A binder at this site faces a mixed surface: leucines, isoleucines and aromatic rings lie beside glutamates and other polar groups. It must cover the greasy parts while compensating any polar group it takes away from water. The target is a DUF86 domain-containing protein from Candidatus Parvarchaeota, and the binder is a 65-residue minibinder that meets it with two helices. All structures and outcomes here come from computational prediction of the interface, not from measurement.

Target sequence: MNNETIKDRILEKSLDLERFSKELAQVLPKTQEEYKKSNILVKSTVERRLQLISDTEIDILAILYKELNLKVVGEDLSLIAAFSEIFKDNVNEKIRKLRDIRNKLIHEYKSEKFDEEVFKIANENLNENDIISGIKHLIA

Starting binder: QSSNKKPTKESQAAEKAIKDAIEGLKQNKNLPASTLRFKRRFFAAFKKKMTDEQIAEVDKLLAEN

Computed backbone of the complex, before any changes:
Amino acid sequence: MNNETIKDRILEKSLDLERFSKELAQVLPKTQEEYKKSNILVKSTVERRLQLISDTEIDILAILYKELNLKVVGEDLSLIAAFSEIFKDNVNEKIRKLRDIRNKLIHEYKSEKFDEEVFKIANENLNENDIISGIKHLIA
Amino acid sequence: QSSNKKPTKESQAAEKAIKDAIEGLKQNKNLPASTLRFKRRFFAAFKKKMTDEQIAEVDKLLAEN
């Protein structure tokens, strides 16, 4: 992490994570049952916020991976795994779970069980302070 | 053979990342101090997954840079 432009990019993406998770928290119904009964606009907004959060996390990891002088990683799961020891507690697993649901969203798989899974994952991503602090520690 | 149940895609990706990072350190000399701090933090976090040989090699390469 050797120039201000790359550090600035990562910090700016960290602000995006914070904003997207706040927006998710504003739209997500309080309970799973409320979410399941919600209209398509609410569900679409939740799904889009999860996609934005996950994509931003992956973007940050990709930038960091390149800065380690590591070869390009072709798969998100391999990229996430490359940072498995960087984050505290279960933060890496949180990133992986969100990425998994994001891939299901891209395939437009819909069902009552899918809505339950989306709500569970969304409820785990109402703030990204754990991820952001790990990133800031690594680039400090 | 029970330890073999532990080689997961995550474990294999971490192993590759460690090897690639070591190779990158071998190929890049006179790195800026901020880059060296970033690399030190990466390797420190992965110390439990590195062999003693890898740890010693990283310590040597970082000291030489």

Each variant is built on the best design so far and compared with it. Mutations always refer to the binder.

## Variant 1

Problem: A14, in the first helix, only grazes target A81 and S84, while loop residue P32 has no lasting contact. Would A14K+P32S bind more weakly or more strongly?

Solution: More strongly, the prediction says, and both mutations are kept. K14 hydrogen-bonds to target S84 and forms a salt bridge with target E85, replacing the one from binder K49. S32 hydrogen-bonds to target N3. Either mutation could be responsible.

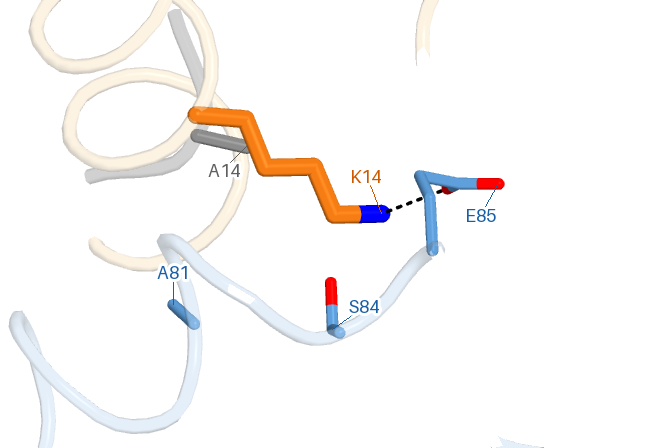
A14K beside target A81, S84 and E85, with the old side chain gray, the new one orange and target residues blue. Only one of the repeated predictions is pictured each time, with dashes for its possible hydrogen bonds; the description keeps to bonds found in a majority of the models.

## Variant 2

Problem: Loop residue N28 makes no stable contact with the target. How would N28T change the interaction?

Solution: It is predicted to change little, and N28 stays. Threonine finds no partner either, which probably explains the tie.

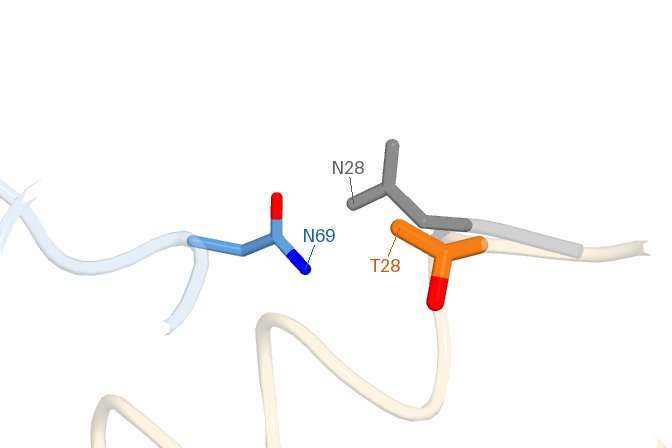
N28T near target N69.

## Variant 3

Problem: K14 bonds with target S84 and E85. If K14A were made, would binding suffer?

Solution: Yes, predicted binding suffers, so K14 stays. Alanine merely brushes target A81, A82 and S84, and the return of binder K49's salt bridge does not compensate. Since S32 is still present, this shows that the lysine contributes in its own right, probably by reaching the acidic E85.

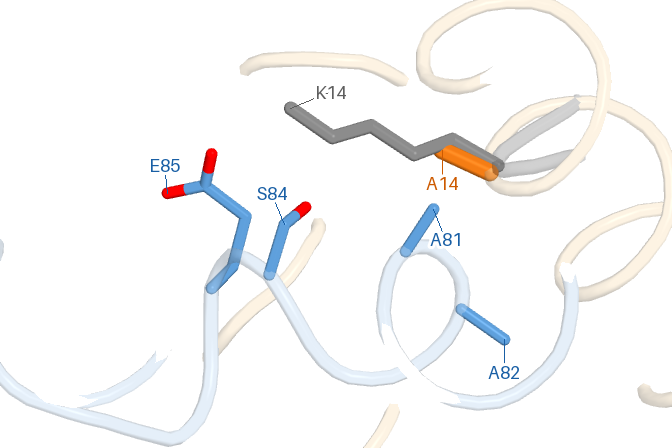
K14A with target A81, A82, S84 and E85.

## Variant 4

Problem: F46, in the second helix, rests against target A82, F83 and E85. True or false: F46H would favor binding.

Solution: True, as modelled, and H46 is carried forward. Histidine gives up F83 but keeps E85 and hydrogen-bonds to the backbone of A82, while binder K14 now also packs against E85. A polar ring seems better suited to this spot beside a glutamate.

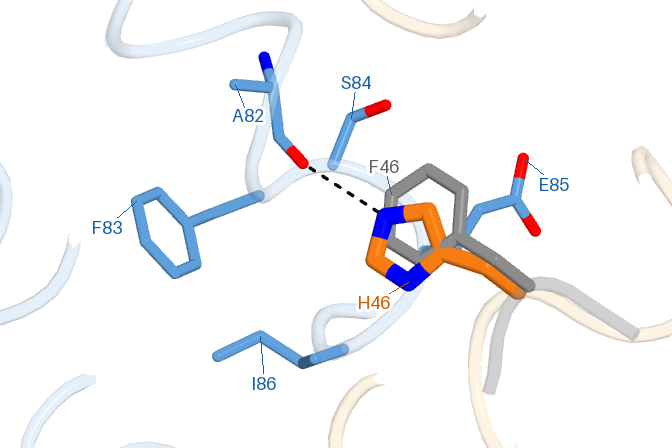
F46H with target A82, F83 and E85.

## Variant 5

Problem: F42, in the second helix, lies against target L68 and F83. Is F42D positive, negative or null for affinity?

Solution: Strongly negative in the prediction, so F42 stays. The binder can no longer be placed reliably on the target. Aspartate removes a large nonpolar surface and would put a charge among greasy side chains, which is probably costly.

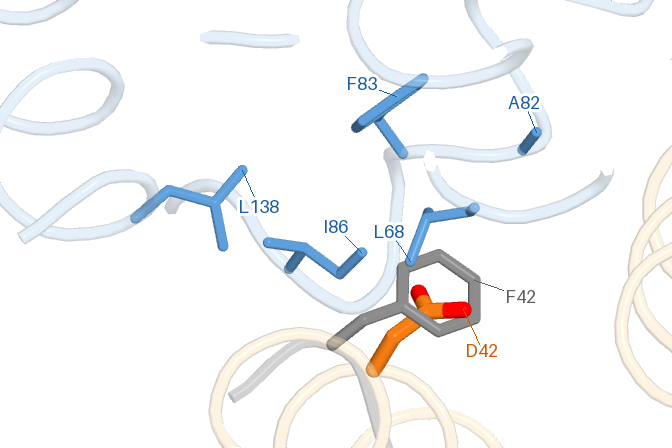
F42D among target L68, F83, I86 and L138.

## Variant 6

Problem: A17, in the first helix, touches target A82. Which direction does binding move with A17F?

Solution: Sharply downward, by computation, and A17 is retained. The ring reaches target Y65 and L70 as well as A82, but binder T35 loses its hydrogen bond to target N3. The added contacts do not explain the drop; perhaps the bulk disturbs how the helices sit.

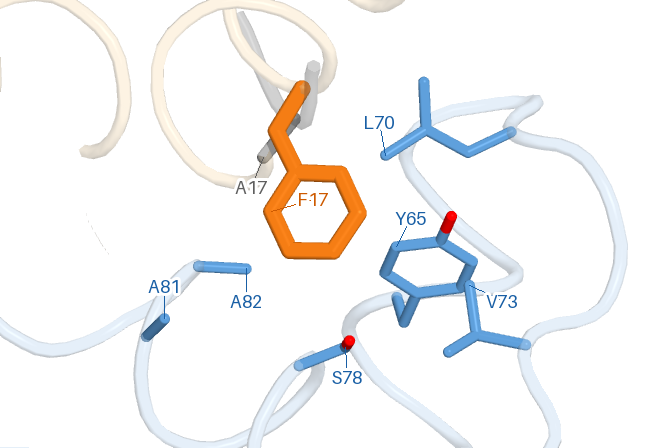
A17F with target Y65, L70 and A82.

## Variant 7

Problem: R41, in the second helix, hydrogen-bonds to the backbone of target H137 and lies against L138 and A140. F42 covers target L68 and F83. Would R41I+F42Q bind more weakly or more strongly?

Solution: Far more weakly, the model suggests, and neither mutation is kept. No dependable binding arrangement emerges. Isoleucine cannot make arginine's side-chain hydrogen bond, and glutamine is a polar substitute for the ring, but their effects cannot be separated.

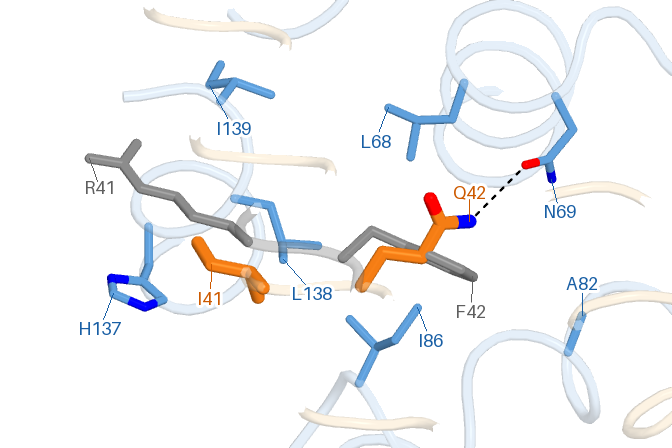
R41I+F42Q with target L68, H137 and L138.

## Variant 8

Problem: F38, in the second helix, nestles among target L64, E67, L68 and L138. How would F38V change the interaction?

Solution: It is expected to weaken it, so valine is dropped. V38 touches only target L138 and I139. Binder T35 and K39 gain contacts with target E67 and L68 respectively, but valine is apparently too short to fill the ring's space.

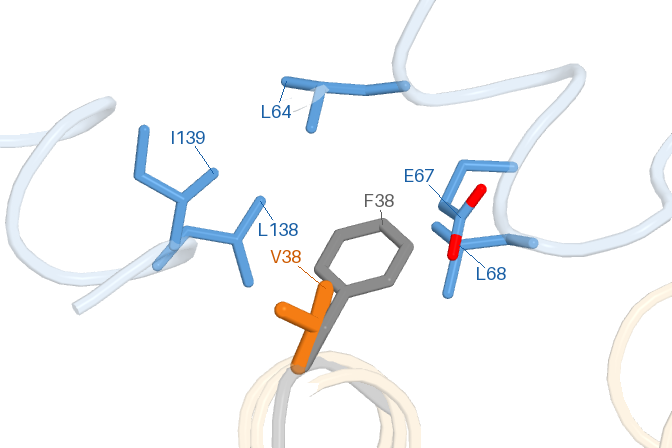
F38V with target L64, E67, L68, L138 and I139.

## Variant 9

Problem: K14 now packs against target E85 and pairs with its charge. If K14R were made, would binding suffer?

Solution: No, predicted binding holds about steady, and lysine remains. Arginine preserves both contacts and hydrogen-bonds to target S84, while binder A45 loses touch with E85. Either long, positive side chain seems to serve.

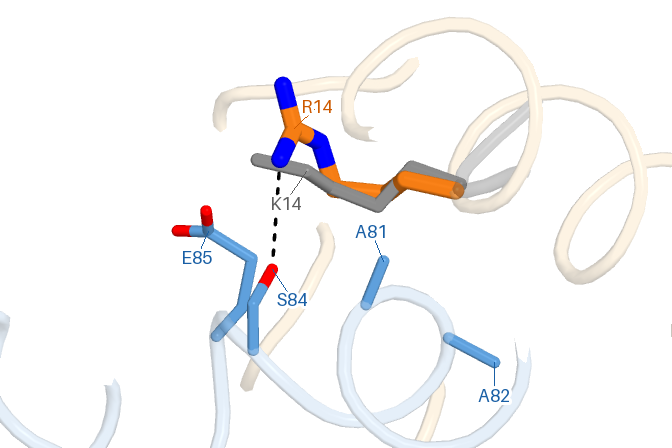
K14R beside target S84 and E85.

## Variant 10

Problem: A17 contacts target A82, and F42 contacts target L68 and F83. True or false: A17E+F42Q would favor binding.

Solution: False; it is predicted to disfavor binding greatly, and the pair is discarded. The modelled complex becomes uncertain. Both mutations bring polar groups to nonpolar contacts, so either could be responsible, although every replacement of F42 has ended this way.

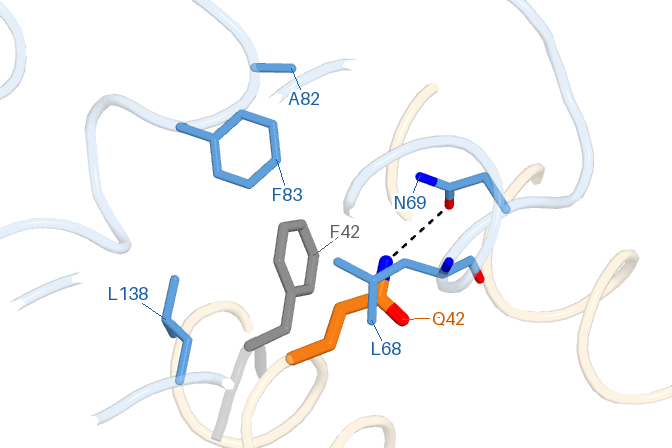
F42Q with target L68, F83 and L138.

## Variant 11

Problem: A17 sits against target A82, while R41 engages target H137, L138 and A140. Is A17L+R41A positive, negative or null for affinity?

Solution: Heavily negative, as computed, so neither is adopted. L17 adds target Y65, but A41 loses the hydrogen bond and scarcely reaches L138. Despite gains along the second helix, the first loses contacts with target E75, S78 and A81. Crowding at 17 would fit the A17F result, though losing the arginine may also matter.

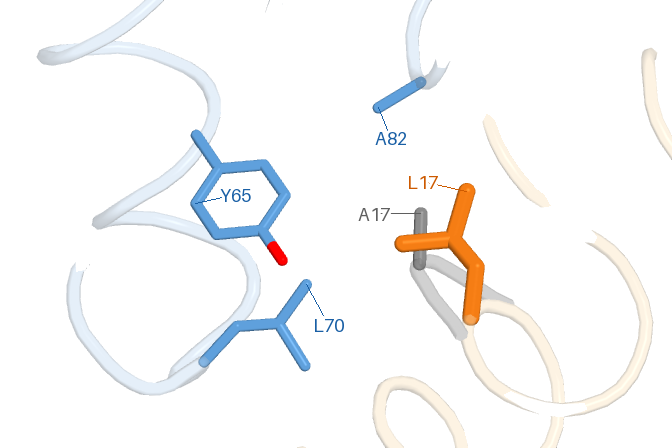
A17L with target Y65, L70 and A82.

## Variant 12

Problem: F38 is surrounded by target L64, E67, L68 and L138. Which direction does binding move with F38Y?

Solution: Upward, in the prediction, and Y38 joins the best design so far. Tyrosine keeps all four contacts and hydrogen-bonds to the backbone of L64. Binder D20 gains contacts with target Y65 and N69, and binder K39 bonds to the backbone of target E67. The hydroxyl probably adds an anchor without spoiling the ring's fit.

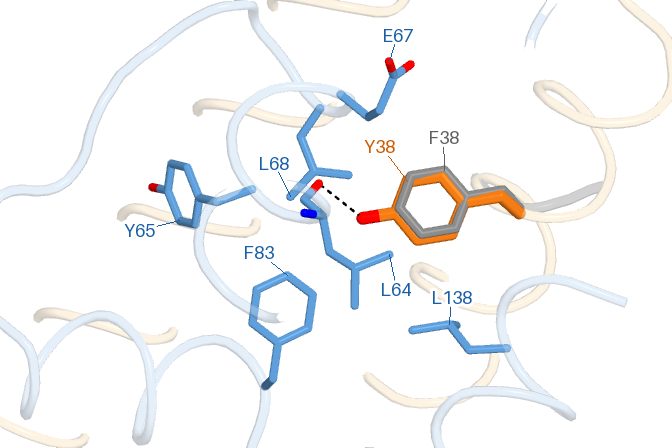
F38Y among target L64, E67, L68 and L138.

## Variant 13

Problem: Q1 and N28 lie outside the helices, and neither holds on to the target. Would Q1M+N28R bind more weakly or more strongly?

Solution: Probably neither; the predictions are roughly equal, and the pair is not kept. Binder M1 makes no lasting contact, while R28 forms a salt bridge with target E67. A charge pair reaching from a loop may be too exposed to water to add much.

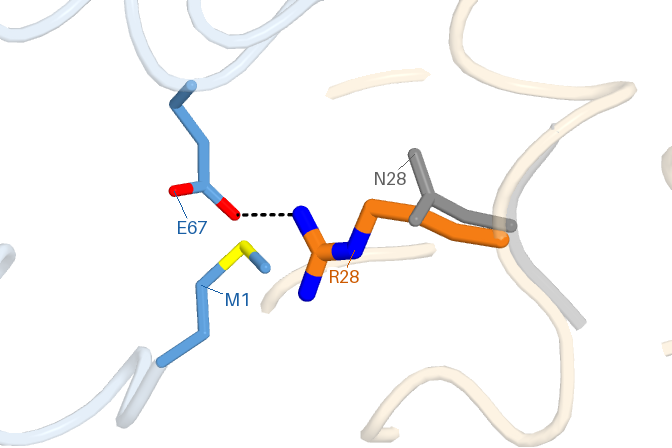
N28R near target M1 and E67.

## Variant 14

Problem: E10, in the first helix, leans on target A81. How would E10Q change the interaction?

Solution: It is expected to leave it much the same, so E10 stays. The similarly sized glutamine makes the same contact, suggesting that the charge matters little here.

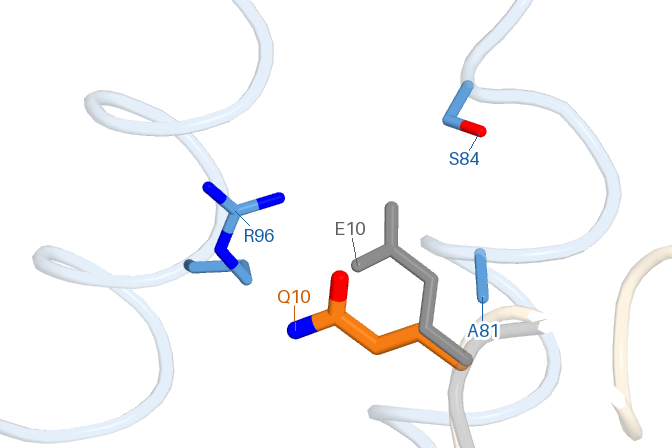
E10Q with target A81, S84 and R96.

## Variant 15

Problem: K39, in the second helix, hydrogen-bonds to the backbones of target E67 and L68. If K39F were made, would binding suffer?

Solution: Yes, severely in the model, and K39 is retained. The prediction yields no trustworthy placement. Lysine's amino group probably caps backbone carbonyls at the end of a target helix, which phenylalanine cannot do.

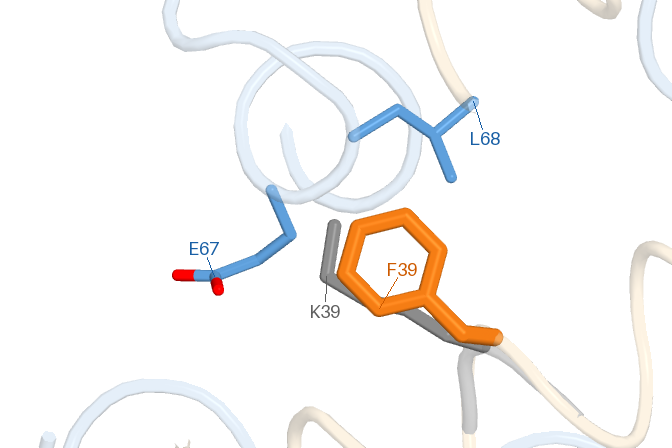
K39F near target E67 and L68, with the variant laid onto the earlier design's pose.

## Variant 16

Problem: The same lysine, bonded to the backbones of target E67 and L68, could give way to an aliphatic side chain. True or false: K39L would favor binding.

Solution: False; predicted binding falls steeply, and lysine stays. The binder docks differently, with L39 against target L70. Two nonpolar shapes have now fared poorly, which points to the lost hydrogen bonds or charge as the likely cause.

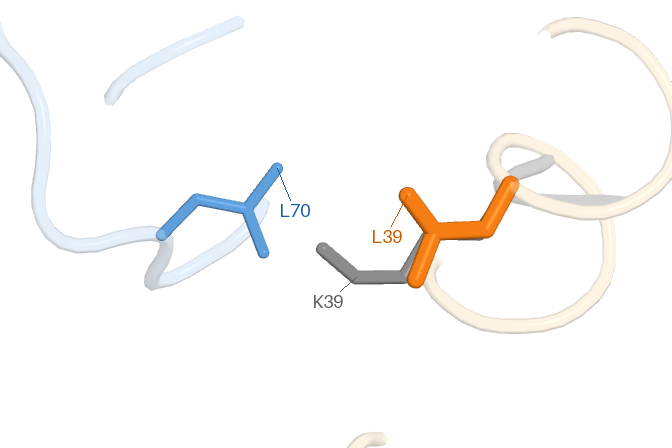
K39L near target L70, with the old binder laid onto the new pose.

## Variant 17

Problem: Y38 hydrogen-bonds to the backbone of target L64 and packs among L64, E67, L68 and L138. Is Y38W positive, negative or null for affinity?

Solution: Negative, by prediction, so Y38 remains. Tryptophan keeps touching L64 and E67, reaches target N3, I6, K7 and I139, and bonds to the I139 backbone. However, it abandons L68, L138 and the L64 hydrogen bond. The larger ring probably does not fit where tyrosine sits.

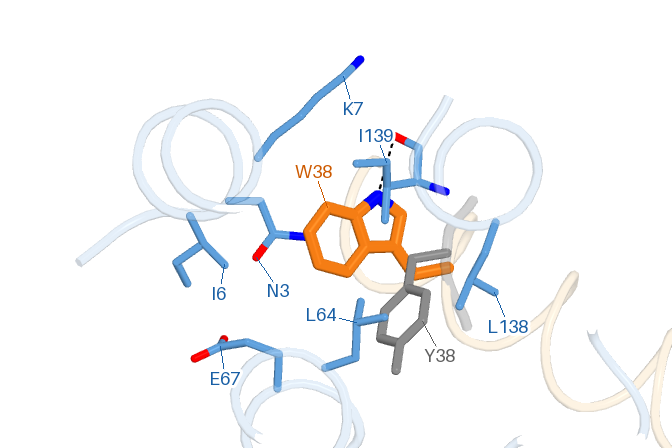
Y38W with target N3, I6, K7, L64, E67 and I139.

## Variant 18

Problem: K39 bonds to the backbones of target E67 and L68, while H46 bonds to that of target A82 and packs against E85. Which direction does binding move with K39V+H46N?

Solution: Downward, as modelled, and both are set aside. V39 only skims L68, and N46 keeps E85 without bonding to A82. Both positions lose backbone hydrogen bonds, a plausible cause that cannot be assigned to either alone.

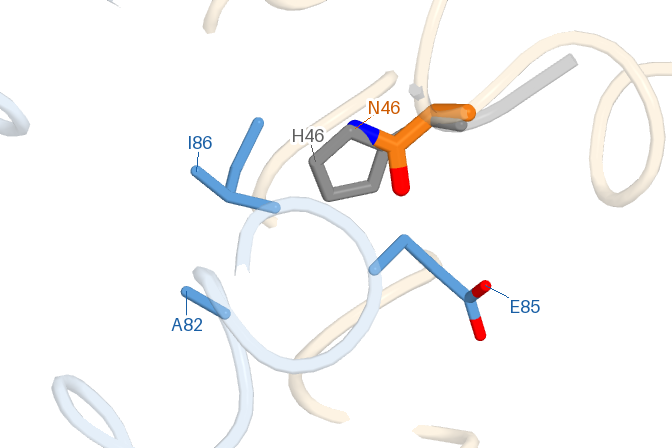
H46N with target A82, E85 and I86.

## What this target wants

The best design overall carries A14K+P32S+F38Y+F46H and is predicted to bind far better than the starting binder.

Final binder: QSSNKKPTKESQAKEKAIKDAIEGLKQNKNLSASTLRYKRRFFAAHKKKMTDEQIAEVDKLLAEN

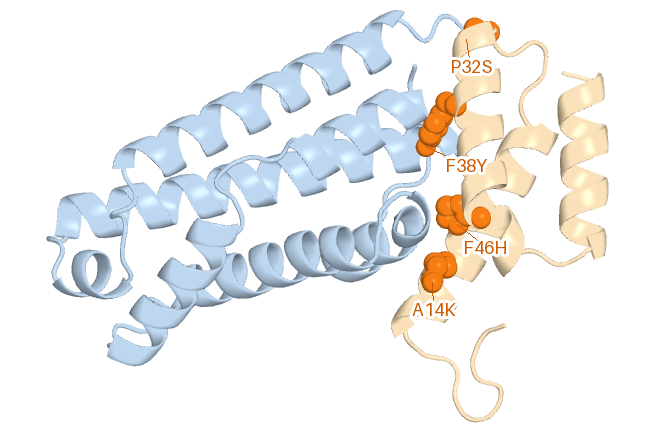
The whole final complex, with the target pale blue, the binder pale orange and side chains that differ from the start as orange spheres.

The predictions favor an aromatic core on the binder's second helix: phenylalanine at 42 against target L68 and F83, and tyrosine at 38 among target L64, E67, L68 and L138. Around it, they favor side chains that hydrogen-bond to the target's backbone: K39 to E67 and L68, and H46 to A82. R41, which bonds to target H137 and A140, looks worth keeping, although it is never changed alone.

On the first helix, they favor lysine or arginine at 14, facing target E85, and a small alanine at 17. Positions 1, 10 and 28 appear tolerant of the changes tried, and the separate value of S32 is unknown.

The predictions disfavor polar residues at 42, nonpolar ones at 39, bulk at 17, and either valine or tryptophan at 38. As A17F and Y38W show, touching more of the target does not by itself improve predicted binding.